# A nanobody against a Clostridium phage head closure protein

The starting design was a 117-residue nanobody that lay across the strands of a phage head closure protein from Clostridium, using its framework as well as its CDR loops.

Target sequence: MNPGILNKKVSLLTFLEEKNEVEDTVLKLKEIKNKVYARIEPLRGKEYLENKKTEAEQIYKVTIRYRKGINTDMFIKYKDKLLNINTVINPYEANERLEIMCTQKVENNE

Starting nanobody: DVQLVESGGGVVQPGGSLRLSCVASGYTDGILLSGWYRQAPGKEREKVAHIFRKGSTLYADSAKGRFTISRDESKNTVYLQMNSLRPEDTAAYYCRAFFLGSQDFYWGQGTLVTVSS

The predicted pose of the binder on its target:
Amino acid sequence: MNPGILNKKVSLLTFLEEKNEVEDTVLKLKEIKNKVYARIEPLRGKEYLENKKTEAEQIYKVTIRYRKGINTDMFIKYKDKLLNINTVINPYEANERLEIMCTQKVENNE
Amino acid sequence: DVQLVESGGGVVQPGGSLRLSCVASGYTDGILLSGWYRQAPGKEREKVAHIFRKGSTLYADSAKGRFTISRDESKNTVYLQMNSLRPEDTAAYYCRAFFLGSQDFYWGQGTLVTVSS
């Protein structure tokens, strides 16, 4: 099924255990998949309703083809933006696509 | 100048309890992951517990059932409630957290826990 236009590329990131420079096993934020095609739709409702300076959140709806293993402890990276995954929706449980509601914290000005 | 400061360590008898606190300060917008590590003398530092921004938790096998990680976002504080303490829990305990603003991890200085009769 063609779920619409997925013409942006994103990466999926999660925290994984790795050894650091002093041989401690610690969690690090690691890219687990790259070149994931996505549709990215910025939504403005929350930012407008909040109307706050440094606490504004930018809301994104990110649509990708269905895949297992996506959860809200993960992140989506698009260019230099690191997006928090808030909700993962499998419409009608059809396993065709995922609609992922994400947020990015932004500063109000310079 | 992000800073993590641990407290609550001390000396306690076997079977006792302690609550560790880690207070974050500086440019602390958005802690995505916080956790506790520990290092006993002569051993490697090991994971104890983690809590994610959304509230899910992970525990080391040695901590399950005895330790509880929690946080108070209004105070930028993460806690480790340690119950049923044993001599093998003796270690320096370190807070570690990932901050969204800096997109980097920071360590606390550590707080010492000693469990002895």

Numbering runs sequentially along each chain, not by an antibody scheme, and residues belong to the binder unless marked as the target's. L32, L33, F52, F98 and F105 gathered around target F15. Y37, R96 and W107 rested against target V26, with Y37 and R96 also hydrogen bonding to the backbone of target L27. R45, K47 and R53 formed salt bridges with target D24, E17 and E57, respectively.

All structures here, and all gains, losses and neutral effects, were computed rather than measured.

## The loops beside target K105, N84 and D73

The first variant, D29->S, replaced a CDR1 aspartate that only grazed target K105. Against the parent sequence, meaning the best design so far, predicted binding was equivalent. The serine just reached target E107, so one marginal contact had given way to another, and D29 stayed.

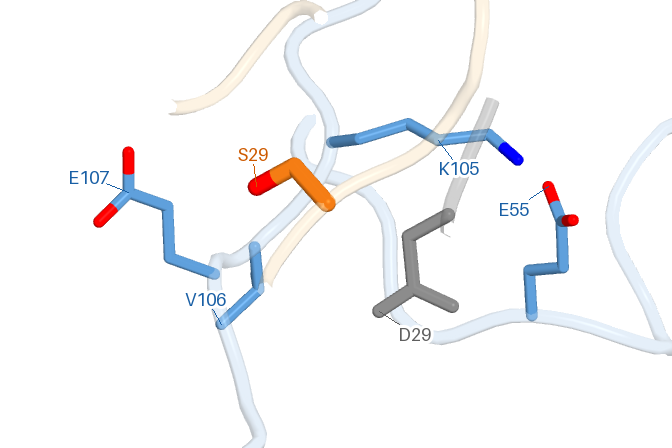
D29->S near target E55, K105, V106 and E107, with the old side chain gray, the new one orange and target residues blue. Here and below, any dashes link polar atoms that lie close in one sampled model; some don't hold up in repeat predictions, and the text doesn't count them.

R53->K altered the CDR2 arginine paired with target E57. Modelled engagement of the target intensified, and the variant became the parent sequence. The lysine merely brushed target N84, while K47 gained packing against target E17. These contacts did not readily explain why giving up a salt bridge helped.

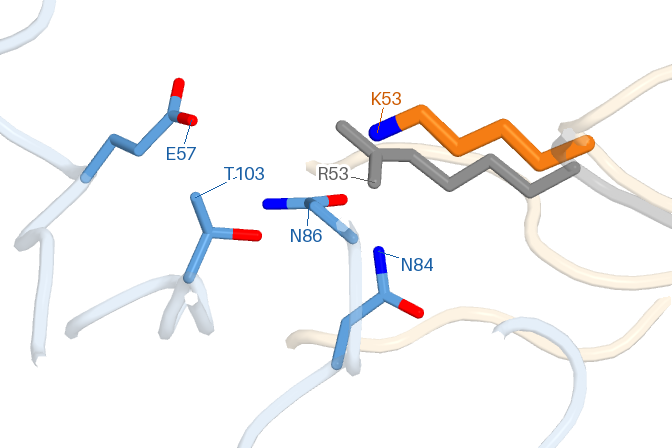
R53->K with target E57, N84, N86 and T103.

G101->L added a side chain to a CDR3 position that had scarcely met target K105. Its predicted effect was to strengthen binding, and it was kept. The leucine lay against target K105, V106 and E107. Lysine and glutamate have nonpolar stems beneath their charged tips, and covering these along with the valine probably supplied the gain.

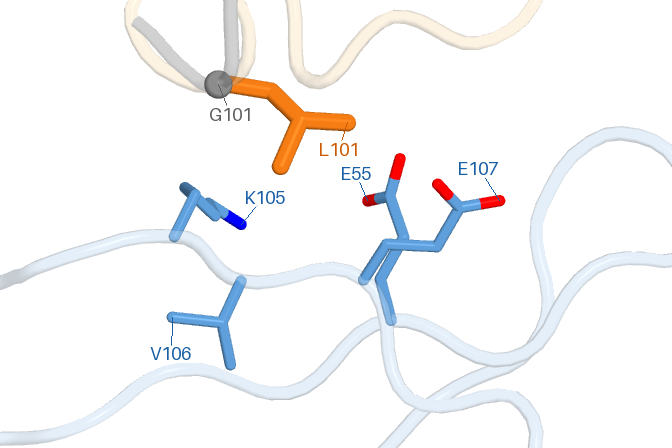
G101->L with target E55, K105, V106 and E107.

S56->R replaced a CDR2 serine at the very edge of contact with target D73. The variant was expected to bind more strongly than the parent sequence and took its place. The arginine formed a salt bridge with target D73, although K53 stopped packing there. A longer, positive side chain apparently made use of a carboxylate that serine could hardly reach.

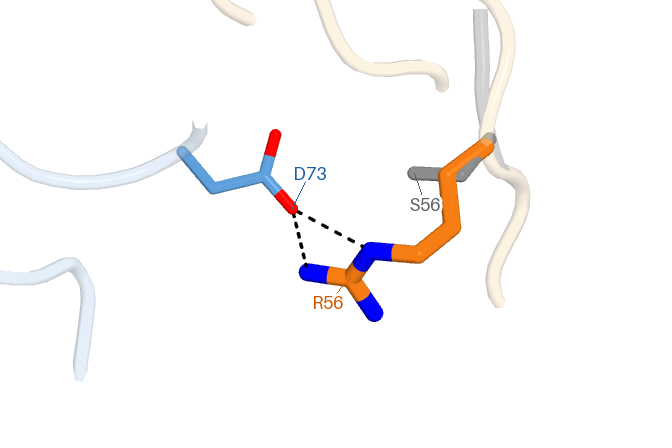
S56->R with target D73.

## CDR1 and the patch around target F15

Next came G30->D, at a glycine without any lasting target contact. Relative to the parent sequence, computed affinity was sharply lowered, and the glycine stayed. The aspartate packed against target K105 and formed a salt bridge with it, and R56 gained packing on target D73. However, D29 came away from target K105, and K53 lost the hydrogen bonds it had by then acquired to target N84 and the target I85 backbone. The loop may have needed glycine's conformational freedom more than an extra ion pair.

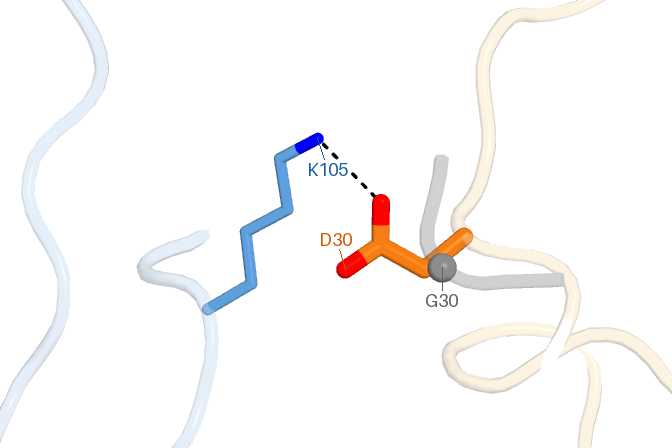
G30->D beside target K105, with the old binder laid onto the new pose.

D29->H + L33->R changed an aspartate now resting on target K105 and a leucine lying against target F15 and L27. The predicted outcome was a large loss of binding, and the pair was dropped. No reliable pose emerged. A charge in the hydrophobic patch was a plausible cause, but neither replacement was tested alone.

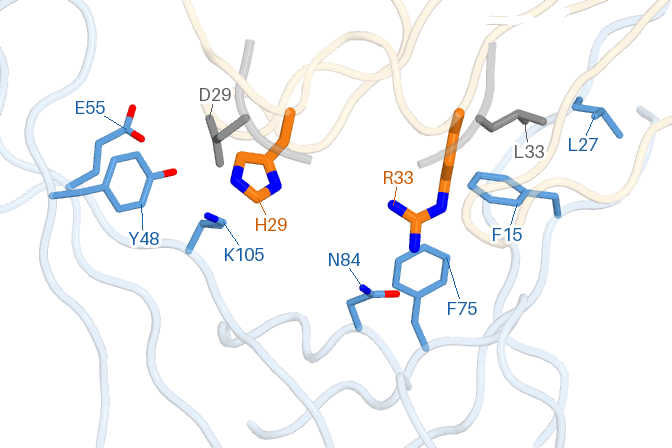
D29->H + L33->R laid onto the earlier design's pose, with target F15, L27, Y48, E55, F75, N84 and K105.

## The rim at target L82, E107 and E55

Q103->E put a charge on a CDR3 position that leaned on target L82. Compared with the parent sequence, modelled binding was about equal, and Q103 remained. The similarly shaped glutamate kept that contact. F98 lost its packing on target L82 and F105 its packing on target K28, at no evident cost.

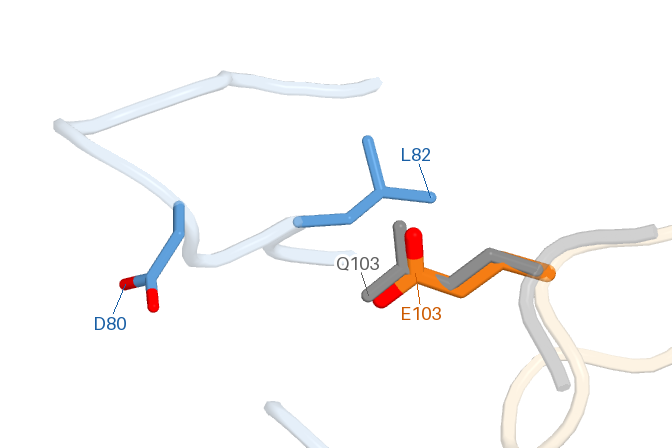
Q103->E with target D80 and L82.

L101->E exchanged the leucine covering target K105, V106 and E107 for an acid. Predicted engagement waned, so leucine was retained. The glutamate made only glancing contact with target E107, and L100 parted from target K105. As with glycine here, the likely deficit was nonpolar packing, perhaps compounded by repulsion from target E107.

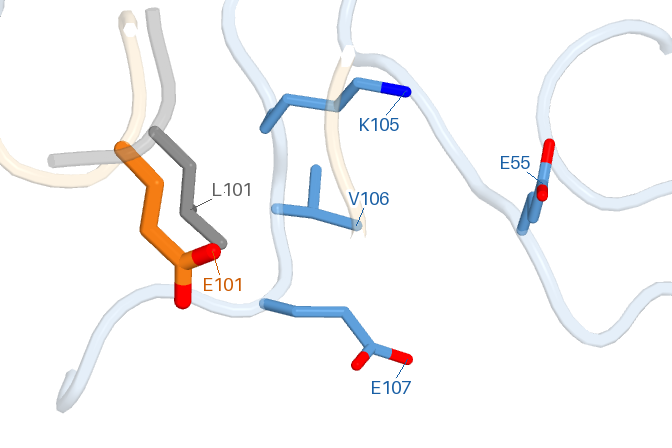
L101->E with target E55, K105, V106 and E107.

Y27->D replaced a CDR1 tyrosine that skimmed target E50 and E55. The computed effect was to weaken binding, and the variant was set aside. The aspartate found no stable partner, while K47 gained packing on target E17 and F98 lost it on target L82. A negative charge was probably unwelcome near those target glutamates.

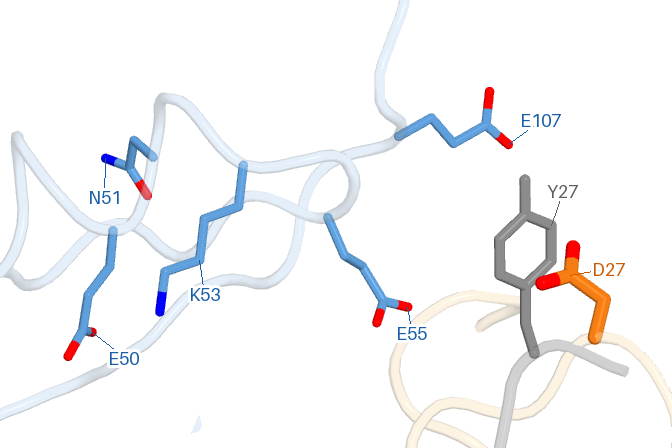
Y27->D with target E50, N51, K53, E55 and E107.

## The hydrophobic centre and its CDR1 border

L33->S + K54->G shortened the leucine on target F15 and L27 and removed the lysine side chain resting on target T72. Binding was expected to be on par with the parent sequence, which stood. The serine still met target F15, the glycine just grazed target D73, and F105 left target K28. F52 now reached target L27, possibly making up for the leucine. In this pairing at least, position 33 tolerated a small polar residue.

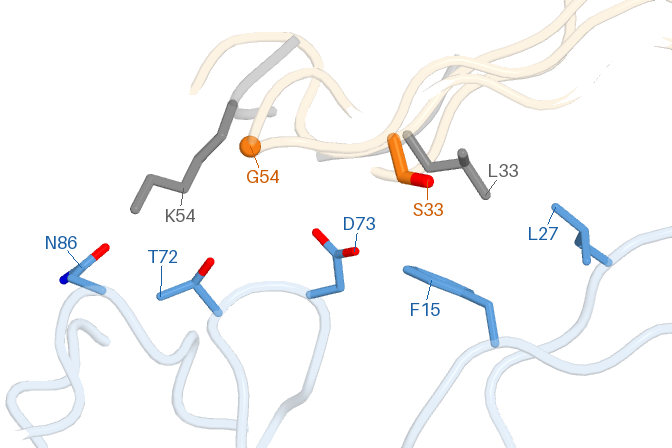
L33->S + K54->G with target F15, L27, T72, D73 and N86.

L32->F enlarged a side chain that by now sat against target F75 and N84. Predicted affinity was neither raised nor lowered, and the replacement was not adopted. The ring kept those contacts and added target F15 and D73, but D29 left target K105, and K53 lost its hydrogen bonds to target N84 and I85. Gains and losses may have cancelled. The same losses had accompanied G30->D, so they may not have been the whole explanation for that variant's decline.

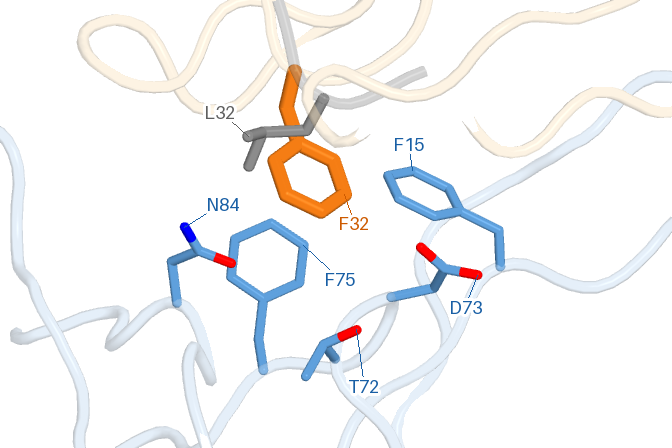
L32->F with target F15, T72, D73, F75 and N84.

Y27->Q put a neutral amide in place of the tyrosine that lightly touched target E50 and E55. The modelled outcome was no real change in binding, and the tyrosine stayed. The glutamine barely reached target E107. Since the ring seemed dispensable, charge became the likelier explanation for the Y27->D result.

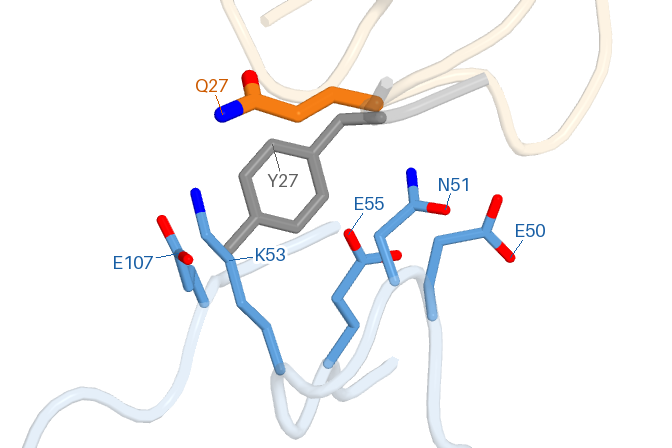
Y27->Q with target E50, N51, K53, E55 and E107.

## The loops over target L27, F75 and D73

R96->M + L100->I changed two CDR3 residues. R96 had lain against target V26 and hydrogen bonded to the target L27 backbone, while L100 had touched target F75, L82, N84 and K105. Against the parent sequence, predicted binding was far weaker, and both were discarded. The complex could not be modelled with confidence. Methionine cannot donate arginine's hydrogen bond, and isoleucine branches closer to the backbone than leucine, so either could have been responsible.

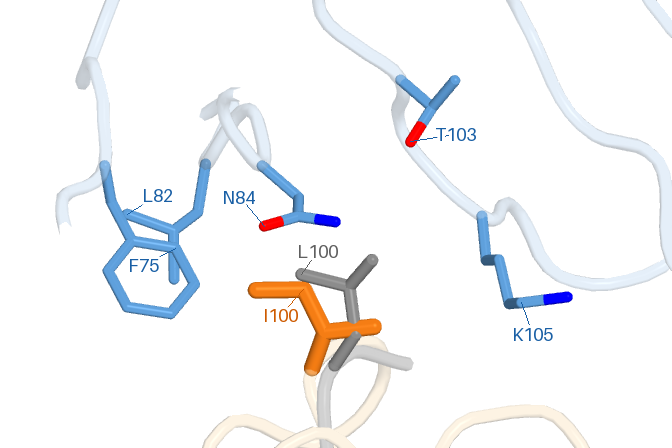
L100->I with target F75, L82, N84, T103 and K105.

D29->N + L32->G neutralized the aspartate against target K105 and removed the leucine side chain from target F75 and N84. Computed engagement intensified, and this became the parent sequence. N29 made a backbone hydrogen bond with target K105, G32 had no persistent contact, and L100 drew away from target L82. The new bond or a more pliable CDR1 might have helped, but the credit could not be assigned to either replacement.

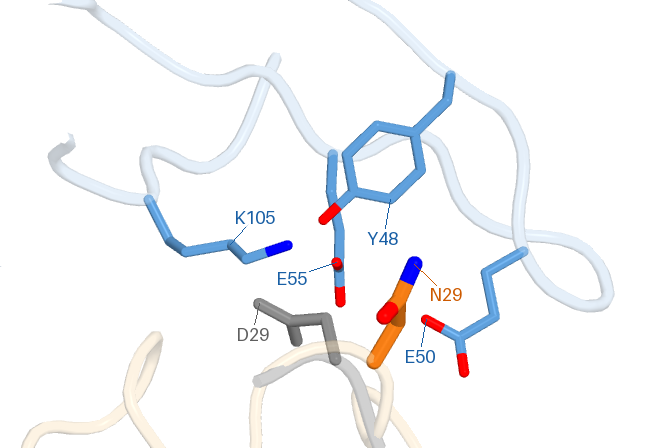
D29->N with target Y48, E50, E55 and K105.

L100->W placed a tryptophan where leucine rested on target F75 and N84. Its predicted effect was to weaken binding severely, so leucine stayed. The tryptophan kept both neighbours and added target K105, so the contacts did not explain the loss. Its bulk may have strained the fit of CDR3.

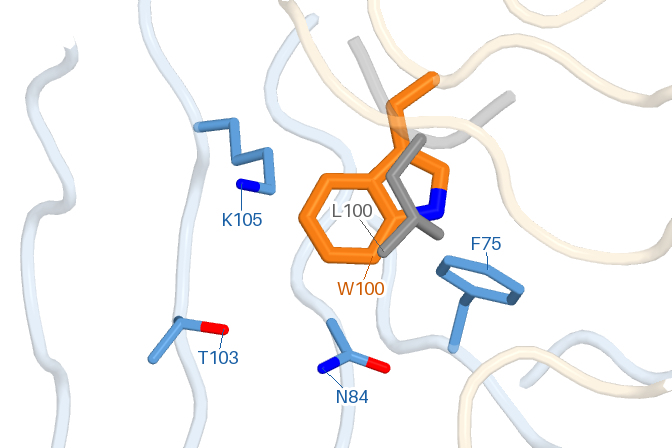
L100->W with target F75, N84, T103 and K105.

F52->N + R56->Y replaced the CDR2 ring lying on target F15 and D73 and the arginine paired with target D73. The variant was expected to bind far more weakly than the parent sequence and was not kept. It yielded no trustworthy pose. Removing an aromatic contact and a salt bridge together probably undermined CDR2, though their separate shares remained unknown.

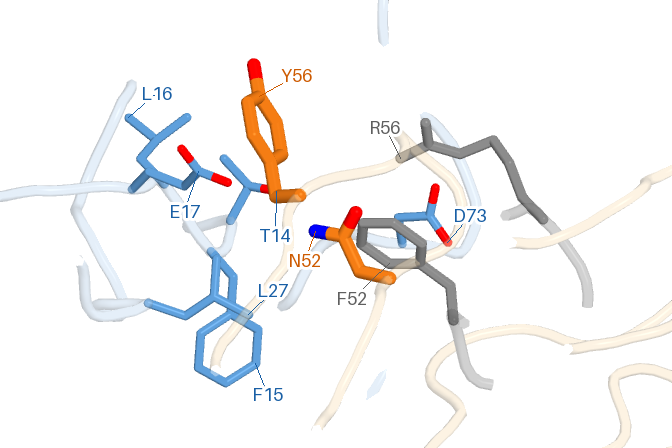
F52->N + R56->Y with target T14, F15, L16, E17, L27 and D73.

## The whole interface

The best design carried D29->N + L32->G + R53->K + S56->R + G101->L. It was predicted to bind far better than the start, with moderate confidence in its modelled interface.

Final nanobody: DVQLVESGGGVVQPGGSLRLSCVASGYTNGIGLSGWYRQAPGKEREKVAHIFKKGRTLYADSAKGRFTISRDESKNTVYLQMNSLRPEDTAAYYCRAFFLLSQDFYWGQGTLVTVSS

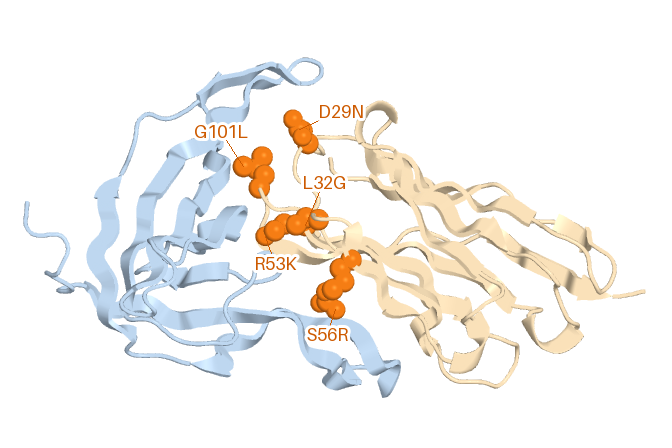
The final complex, with the target pale blue, the binder pale orange and side chains that differ from the start as orange spheres.

The predictions favored a hydrophobic centre, with L33, F52, F98 and F105 around target F15. Beside it, Y37, R96 and W107 held the strand at target V26 and L27, and R45 and K47 paired with target D24 and E17. Most of these positions were never varied, so their importance was inferred from contacts.

Around that centre, the models preferred arginine at 56 for target D73 and lysine at 53, which ended up hydrogen bonded to target N84 and the backbones of target T72 and I85. They favored leucine at 100 against target F75 and N84, leucine at 101 against target K105 and V106, and a CDR1 combining asparagine at 29 with glycines at 30 and 32. Positions 27 and 103, and 33 together with 54, allowed some latitude.

The predictions argued against acids at 27, 30 and 101 and against tryptophan at 100. Less certainly, because the evidence came from paired replacements, they also disfavored arginine at 33 and the removal of F52 or R96.